The target was a transcription initiation protein from Arthrobacter, possibly a single domain of it.

Target sequence: MDEFVILLPDDEAAWERLGPAGQEAVYEQHREFARRLEEGGHVLAGGAELDPPRTAKTVRRVAGRTIVSDGPPTDAAEQLSGFYLVQTADPEGLVQACSLLAAGSPVEIRRVARHDTD

Starting binder sequence: MFEDFDKMSDEEKRRRIEEAKEKAKKMKSKEELEKFLEEVDEGMKKAKRFGDRILITLLLYNVLSALSR

All structures and binding outcomes here were predicted from modelled complexes, not measured.

Carrying Ser68Arg, the first candidate was predicted to bind better than the starting design and became the running best. Near the end of the binder's third helix, Ser68 had hydrogen-bonded to the target's Glu38. Arginine lay against that glutamate and formed a salt bridge, so its reach and positive charge probably explained the gain.

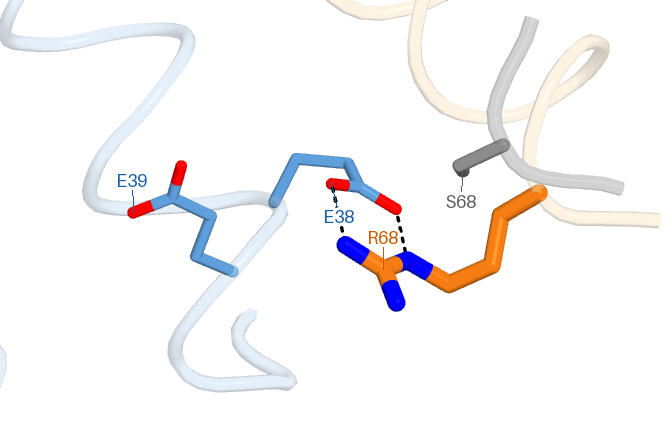
Ser68Arg, with the old side chain in gray, the new one in orange and the target's Glu38 and Glu39 in blue. Each close-up shows one of several predicted models, with close polar atoms joined by dashes; a bond that most other predictions lack is treated as absent in the text.

Predicted engagement of the target by the Leu58Met variant stayed about the same, and the edit was not kept. In the third helix, Leu58 had rested on the target's Leu44, Gly46, Gly47 and Tyr84. Methionine, also nonpolar but more flexible, retained all except Tyr84, suggesting that this particular contact was dispensable.

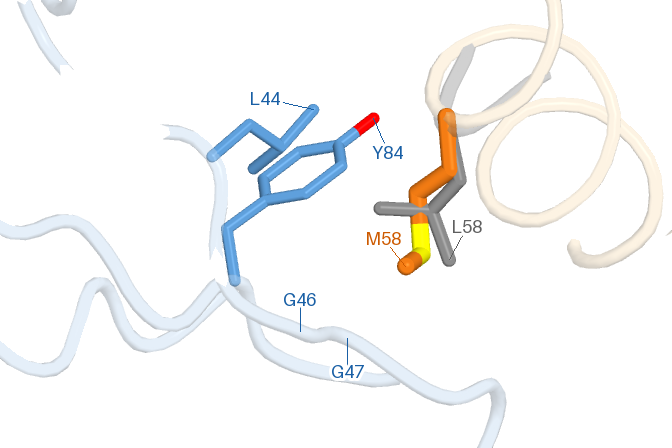
Leu58Met beside the target's Leu44, Gly46, Gly47 and Tyr84.

Introducing Asp52Lys sharply lowered predicted binding. Asp52, early in the third helix, had only grazed the target's Tyr27 and Glu49. A positive charge near a glutamate might have looked attractive, but this candidate could not be placed reliably on the target. The sparse original contacts did not explain so large a loss.

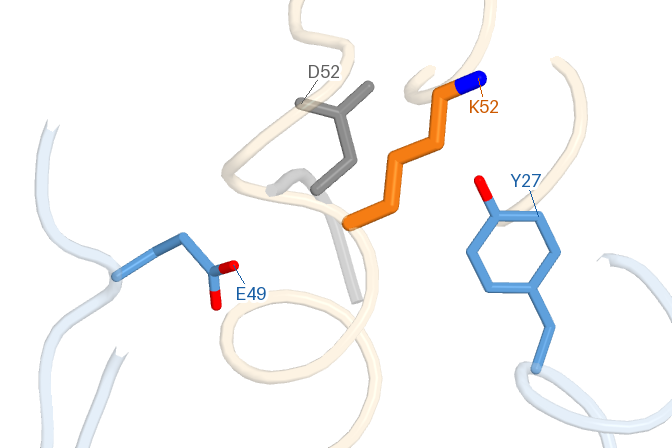
Asp52Lys with the target's Tyr27 and Glu49.

The binder bearing Ile54Leu was expected to hold the target less well than the running best. From the third helix, Ile54 had nestled among the target's Leu8, Gly47, Ala48, Glu49, Gly82 and Tyr84. Leucine retained only Ala48 and Tyr84. The two side chains are equal in size but branch at different carbons, so shape appeared to matter against these strands.

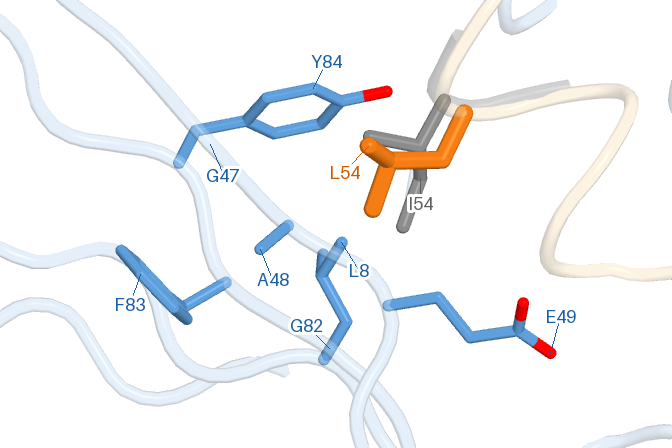
Ile54Leu among the target's Leu8, Gly47, Ala48, Glu49, Gly82 and Tyr84.

The computed effect of Leu58Ile on affinity was beneficial, and the edit was carried forward. Isoleucine kept the target's Leu44 and Gly47 but gave up Gly46 and Tyr84, while the binder's Phe50 gained contact with the target's Asp11 and Glu12. Branching closer to the backbone may have let the helix settle differently, bringing a benefit some distance from the edit.

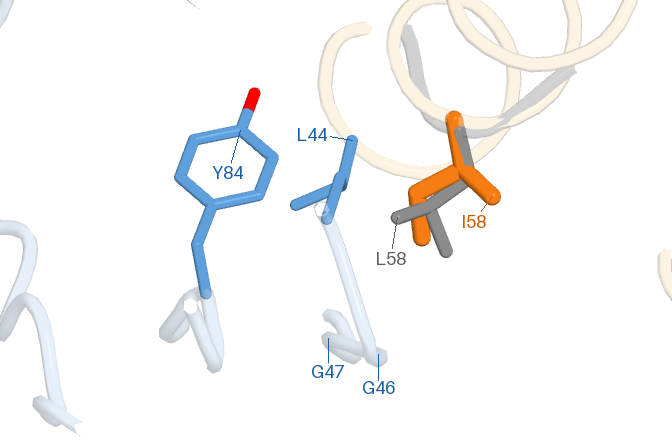
Leu58Ile beside the target's Leu44, Gly46, Gly47 and Tyr84.

With Leu60Asp, the binder was essentially unchanged in predicted binding, so leucine stayed. Leu60, in the third helix, had leaned on the target's Arg31 and Ala34, whereas aspartate formed a salt bridge with Arg31. Other contacts came and went across the interface, and charge pairing seemed roughly to repay the lost nonpolar contact.

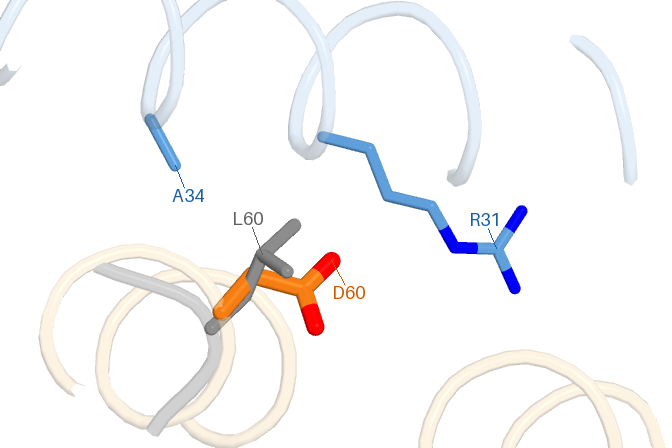
Leu60Asp with the target's Arg31 and Ala34.

Modelled engagement by the Tyr61Ser variant waned drastically. The third helix's Tyr61 had lain against the target's Leu37, Glu38, Val43 and Leu44 and hydrogen-bonded to the backbone of His42. With serine, no dependable complex emerged. Serine also has a hydroxyl, but it was presumably too short to reach that backbone or cover the nonpolar patch.

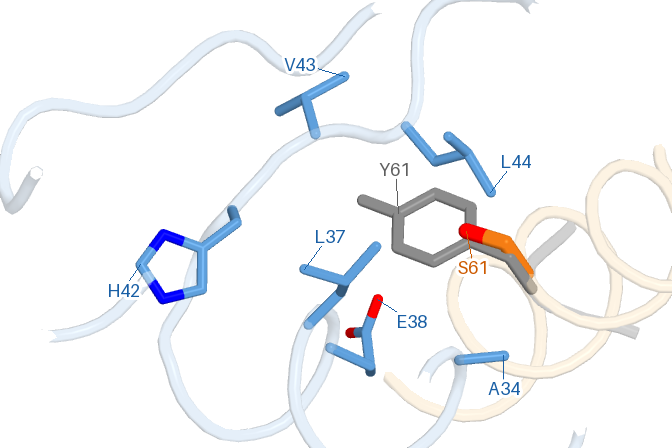
Tyr61Ser near the target's Leu37, Glu38, His42, Val43 and Leu44.

Introducing Arg49Pro lowered predicted binding. In the loop before the third helix, Arg49 had made a backbone hydrogen bond to the target's Tyr27. Proline made no lasting contact, and the binder's neighbouring Phe50 lost the target's Asp11 and Glu12. Proline's ring restricts the backbone and may have distorted the entry into the helix.

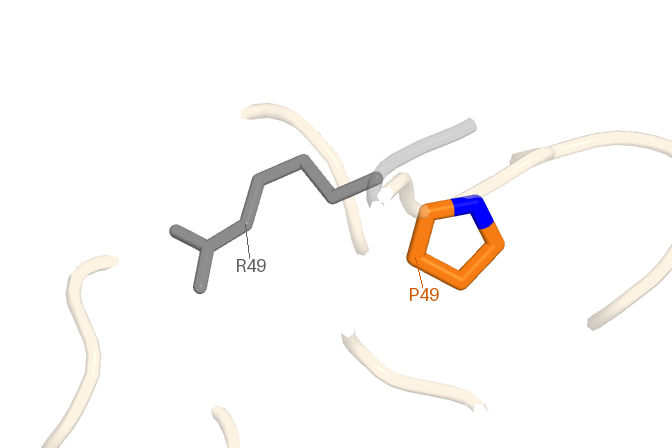
Arg49Pro, with the old binder laid onto the new pose and no target residue near enough to draw.

The binder bearing Phe50Tyr/Asp52His/Tyr61Phe was predicted to stick far worse than the running best, and its placement became uncertain. Phe50 had touched the target's Asp11, Glu12, Trp15 and Ser81, while Asp52 had been peripheral. Removing the hydroxyl of Tyr61 probably cost its bond to the target's His42 backbone, but the added hydroxyl at position 50 or the lost charge at 52 could also have been responsible.

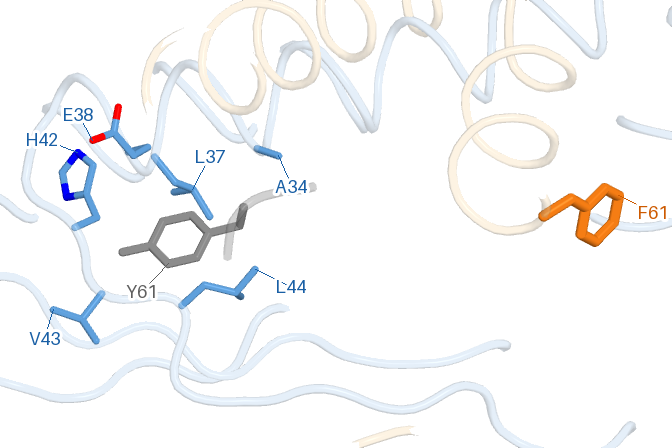
Tyr61Phe, with the variant laid onto the earlier design's pose, near the target's Leu37, Glu38, His42 and Leu44.

The expected effect of Asp10Arg/Gly51His/Arg68His on affinity was beneficial, and all three edits entered the running best. In the first helix, Asp10 had sat near the target's like-charged Asp51; arginine instead formed salt bridges with Asp51 and Glu49. In the third helix, His51 rested against the target's Glu49, which glycine had scarcely reached, and His68 replaced the salt bridge to Glu38 with a hydrogen bond. The charge reversal suited this acidic patch, though this candidate alone could not apportion the credit.

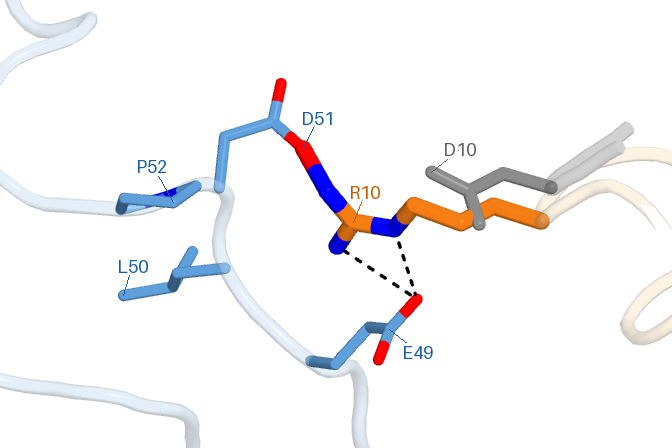
Asp10Arg beside the target's Glu49, Leu50, Asp51 and Pro52.

Carrying Ile56Phe/Thr57Ile/Tyr61Ser, the binder was severely impaired in predicted binding and had no well-defined position on the target. In the third helix, Ile56 had contacted the target's Tyr27 and Arg31, and Thr57 had hydrogen-bonded to its Tyr84 and His30 backbone. Isoleucine lacks threonine's hydroxyl, but Tyr61Ser had already been damaging alone and might have accounted for the whole loss.

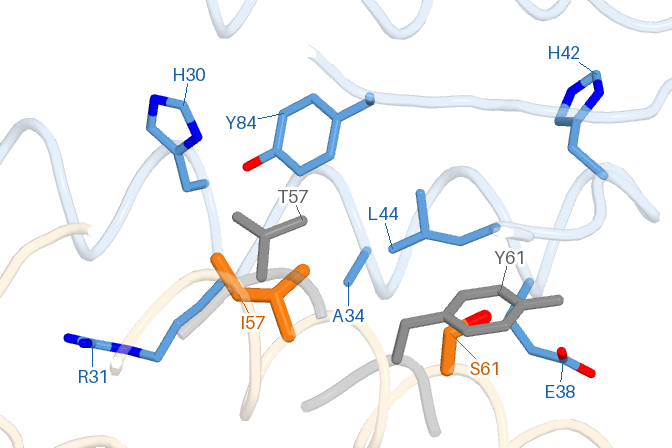
Thr57Ile/Tyr61Ser with the target's His30, Ala34, Glu38, His42, Leu44 and Tyr84.

Computed engagement by the His51Tyr/Leu60Ser/Leu64Lys variant fell steeply, leaving no trustworthy bound arrangement. His51 had touched the target's Glu49, while Leu60 and Leu64 had lined a target helix at Arg31, Ala34, Arg35 and Glu38. Losing both leucines, placing lysine near Arg35 or enlarging residue 51 could each have hurt. The earlier tolerance of aspartate made position 60 a less likely sole cause.

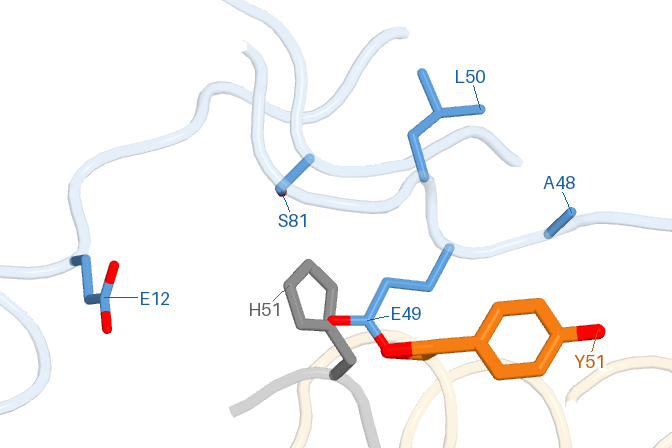
His51Tyr near the target's Glu12, Ala48, Glu49 and Ser81.

Introducing His51Gly lowered predicted binding. Glycine only brushed the target's Glu49, where histidine had made close contact. The binder's Phe50 also lost the target's Glu12, and its Arg53 lost a hydrogen bond to His30. This reversal showed that His51 contributed in its own right, perhaps through both direct contact and a steadier helix than flexible glycine allowed.

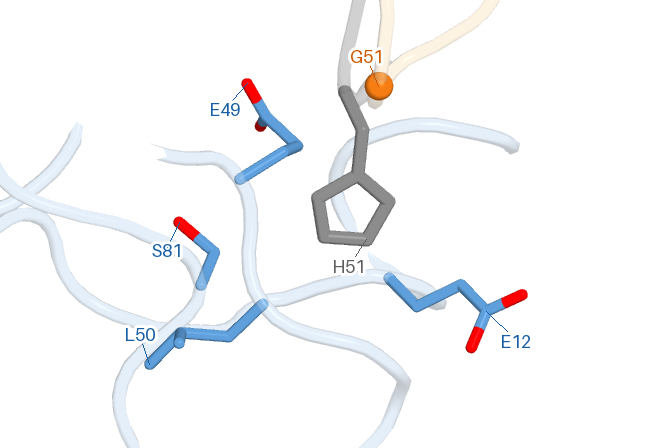
His51Gly near the target's Glu12, Glu49, Leu50 and Ser81.

The binder bearing His68Arg was expected to stick less well than the running best. Arginine restored the salt bridge to the target's Glu38 in place of histidine's hydrogen bond, and the binder's Phe50 regained the target's Ser81. Arginine had thus ranked above serine earlier but below histidine here, a preference for histidine that the contacts did not explain.

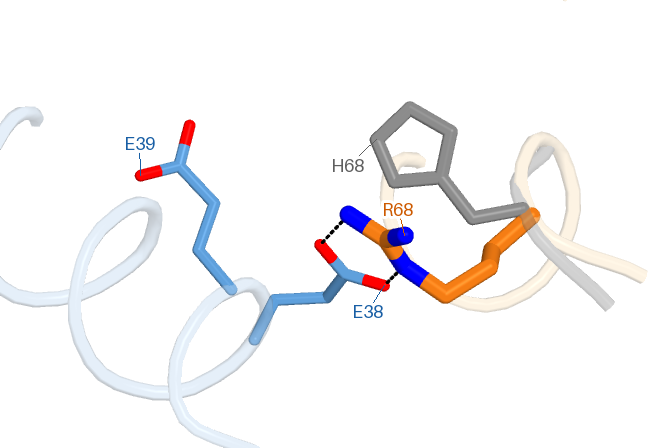
His68Arg beside the target's Glu38 and Glu39.

The predicted effect of Thr57Gln on affinity was strongly detrimental. Thr57 had fitted against the target's Phe33, Ala34 and Tyr84, hydrogen-bonding to Tyr84 and the backbone of His30. With glutamine, the binder could not be positioned with confidence. Although also polar, the longer side chain probably did not fit this junction between the target's helix and strands.

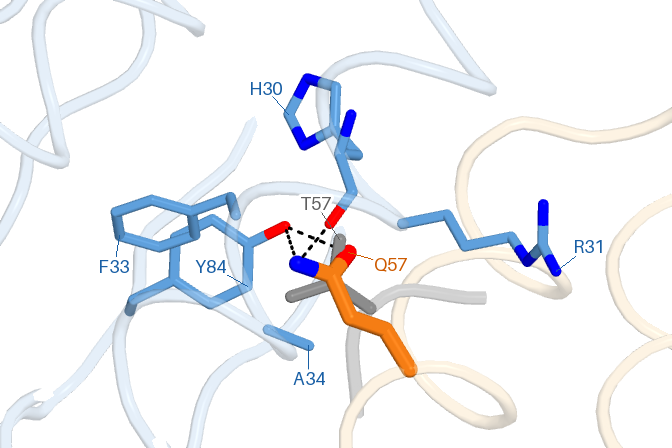
Thr57Gln among the target's His30, Phe33, Ala34 and Tyr84.

Carrying Tyr61Ser alone, the updated binder was greatly impaired in predicted binding, again without a reliable complex. By now Tyr61 had hydrogen bonds to the target's backbone at both His42 and Leu44, besides its ring contacts. The intervening edits at positions 10, 51 and 68 evidently could not compensate for its removal.

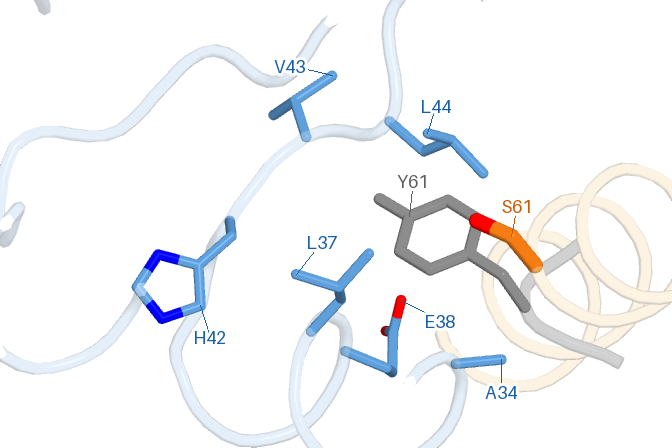
Tyr61Ser with the target's Leu37, Glu38, His42, Val43 and Leu44.

Modelled engagement by the Phe50Leu variant weakened greatly. At the start of the third helix, Phe50 had lain against the target's Asp11, Glu12 and Trp15, whereas leucine touched Asp11 and Ser81. The binder's Arg53 gained contact with the target's Trp15 and Val26 but lost hydrogen bonds to His30 and Ser81, and its Arg49 lost the bond to Tyr27. The aromatic ring appeared to help organize these neighbours.

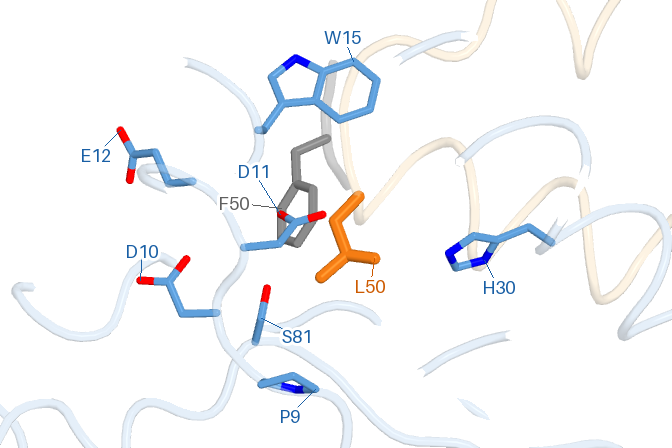
Phe50Leu near the target's Asp11, Glu12, Trp15, His30 and Ser81.

Introducing Ile56Phe raised predicted binding, and the edit was kept. Ile56 had rested on the target's Tyr27 and Arg31, yet phenylalanine only skimmed Tyr27. That tyrosine gained contact with the binder's Met44 and a backbone hydrogen bond with its Arg53, while the binder's Thr57 lost its bond to His30. The benefit was therefore probably indirect, and may have been masked earlier by the accompanying Thr57Ile/Tyr61Ser.

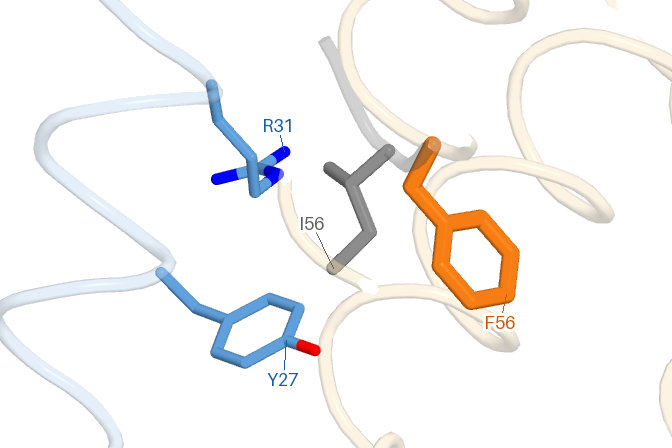
Ile56Phe beside the target's Tyr27 and Arg31.

The best design overall carried Asp10Arg/Gly51His/Ile56Phe/Leu58Ile/Ser68His. It was predicted to bind far better than the start, with a confidently modelled interface.

Final binder sequence: MFEDFDKMSREEKRRRIEEAKEKAKKMKSKEELEKFLEEVDEGMKKAKRFHDRILFTILLYNVLSALHR

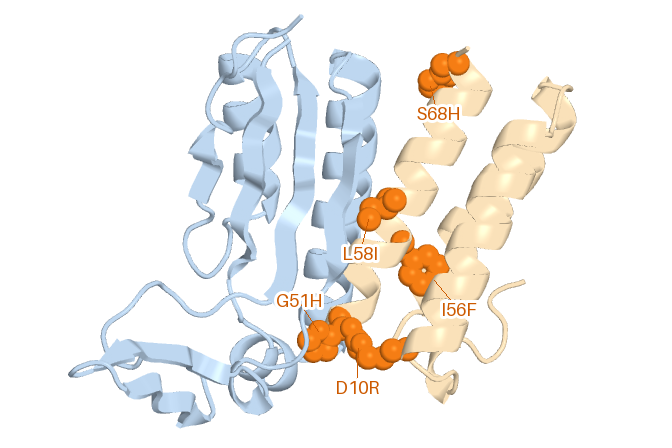
The final complex, with the target in pale blue, the binder in pale orange and side chains that differ from the start as orange spheres.

The predictions favored a binder whose third helix carried most of the interface. It needed tyrosine at 61 to cover the target's Leu37 and Leu44 and bond to the nearby backbone, compact polar threonine at 57 against Tyr84, and aromatic phenylalanine at 50 beside Trp15. Isoleucine was preferred to leucine at 54 and 58, facing the target's strands. Around this core, the predictions favored histidine at 51 and 68 near target glutamates, and phenylalanine at 56. Arginine at 10 complemented the target's Glu49 and Asp51, although it was never tested alone, and position 60 accepted either leucine or aspartate. The edits to avoid were those that cut residue 61 down to serine, lengthened 57 to glutamine, removed the ring at 50, or placed proline at 49 or lysine at 52.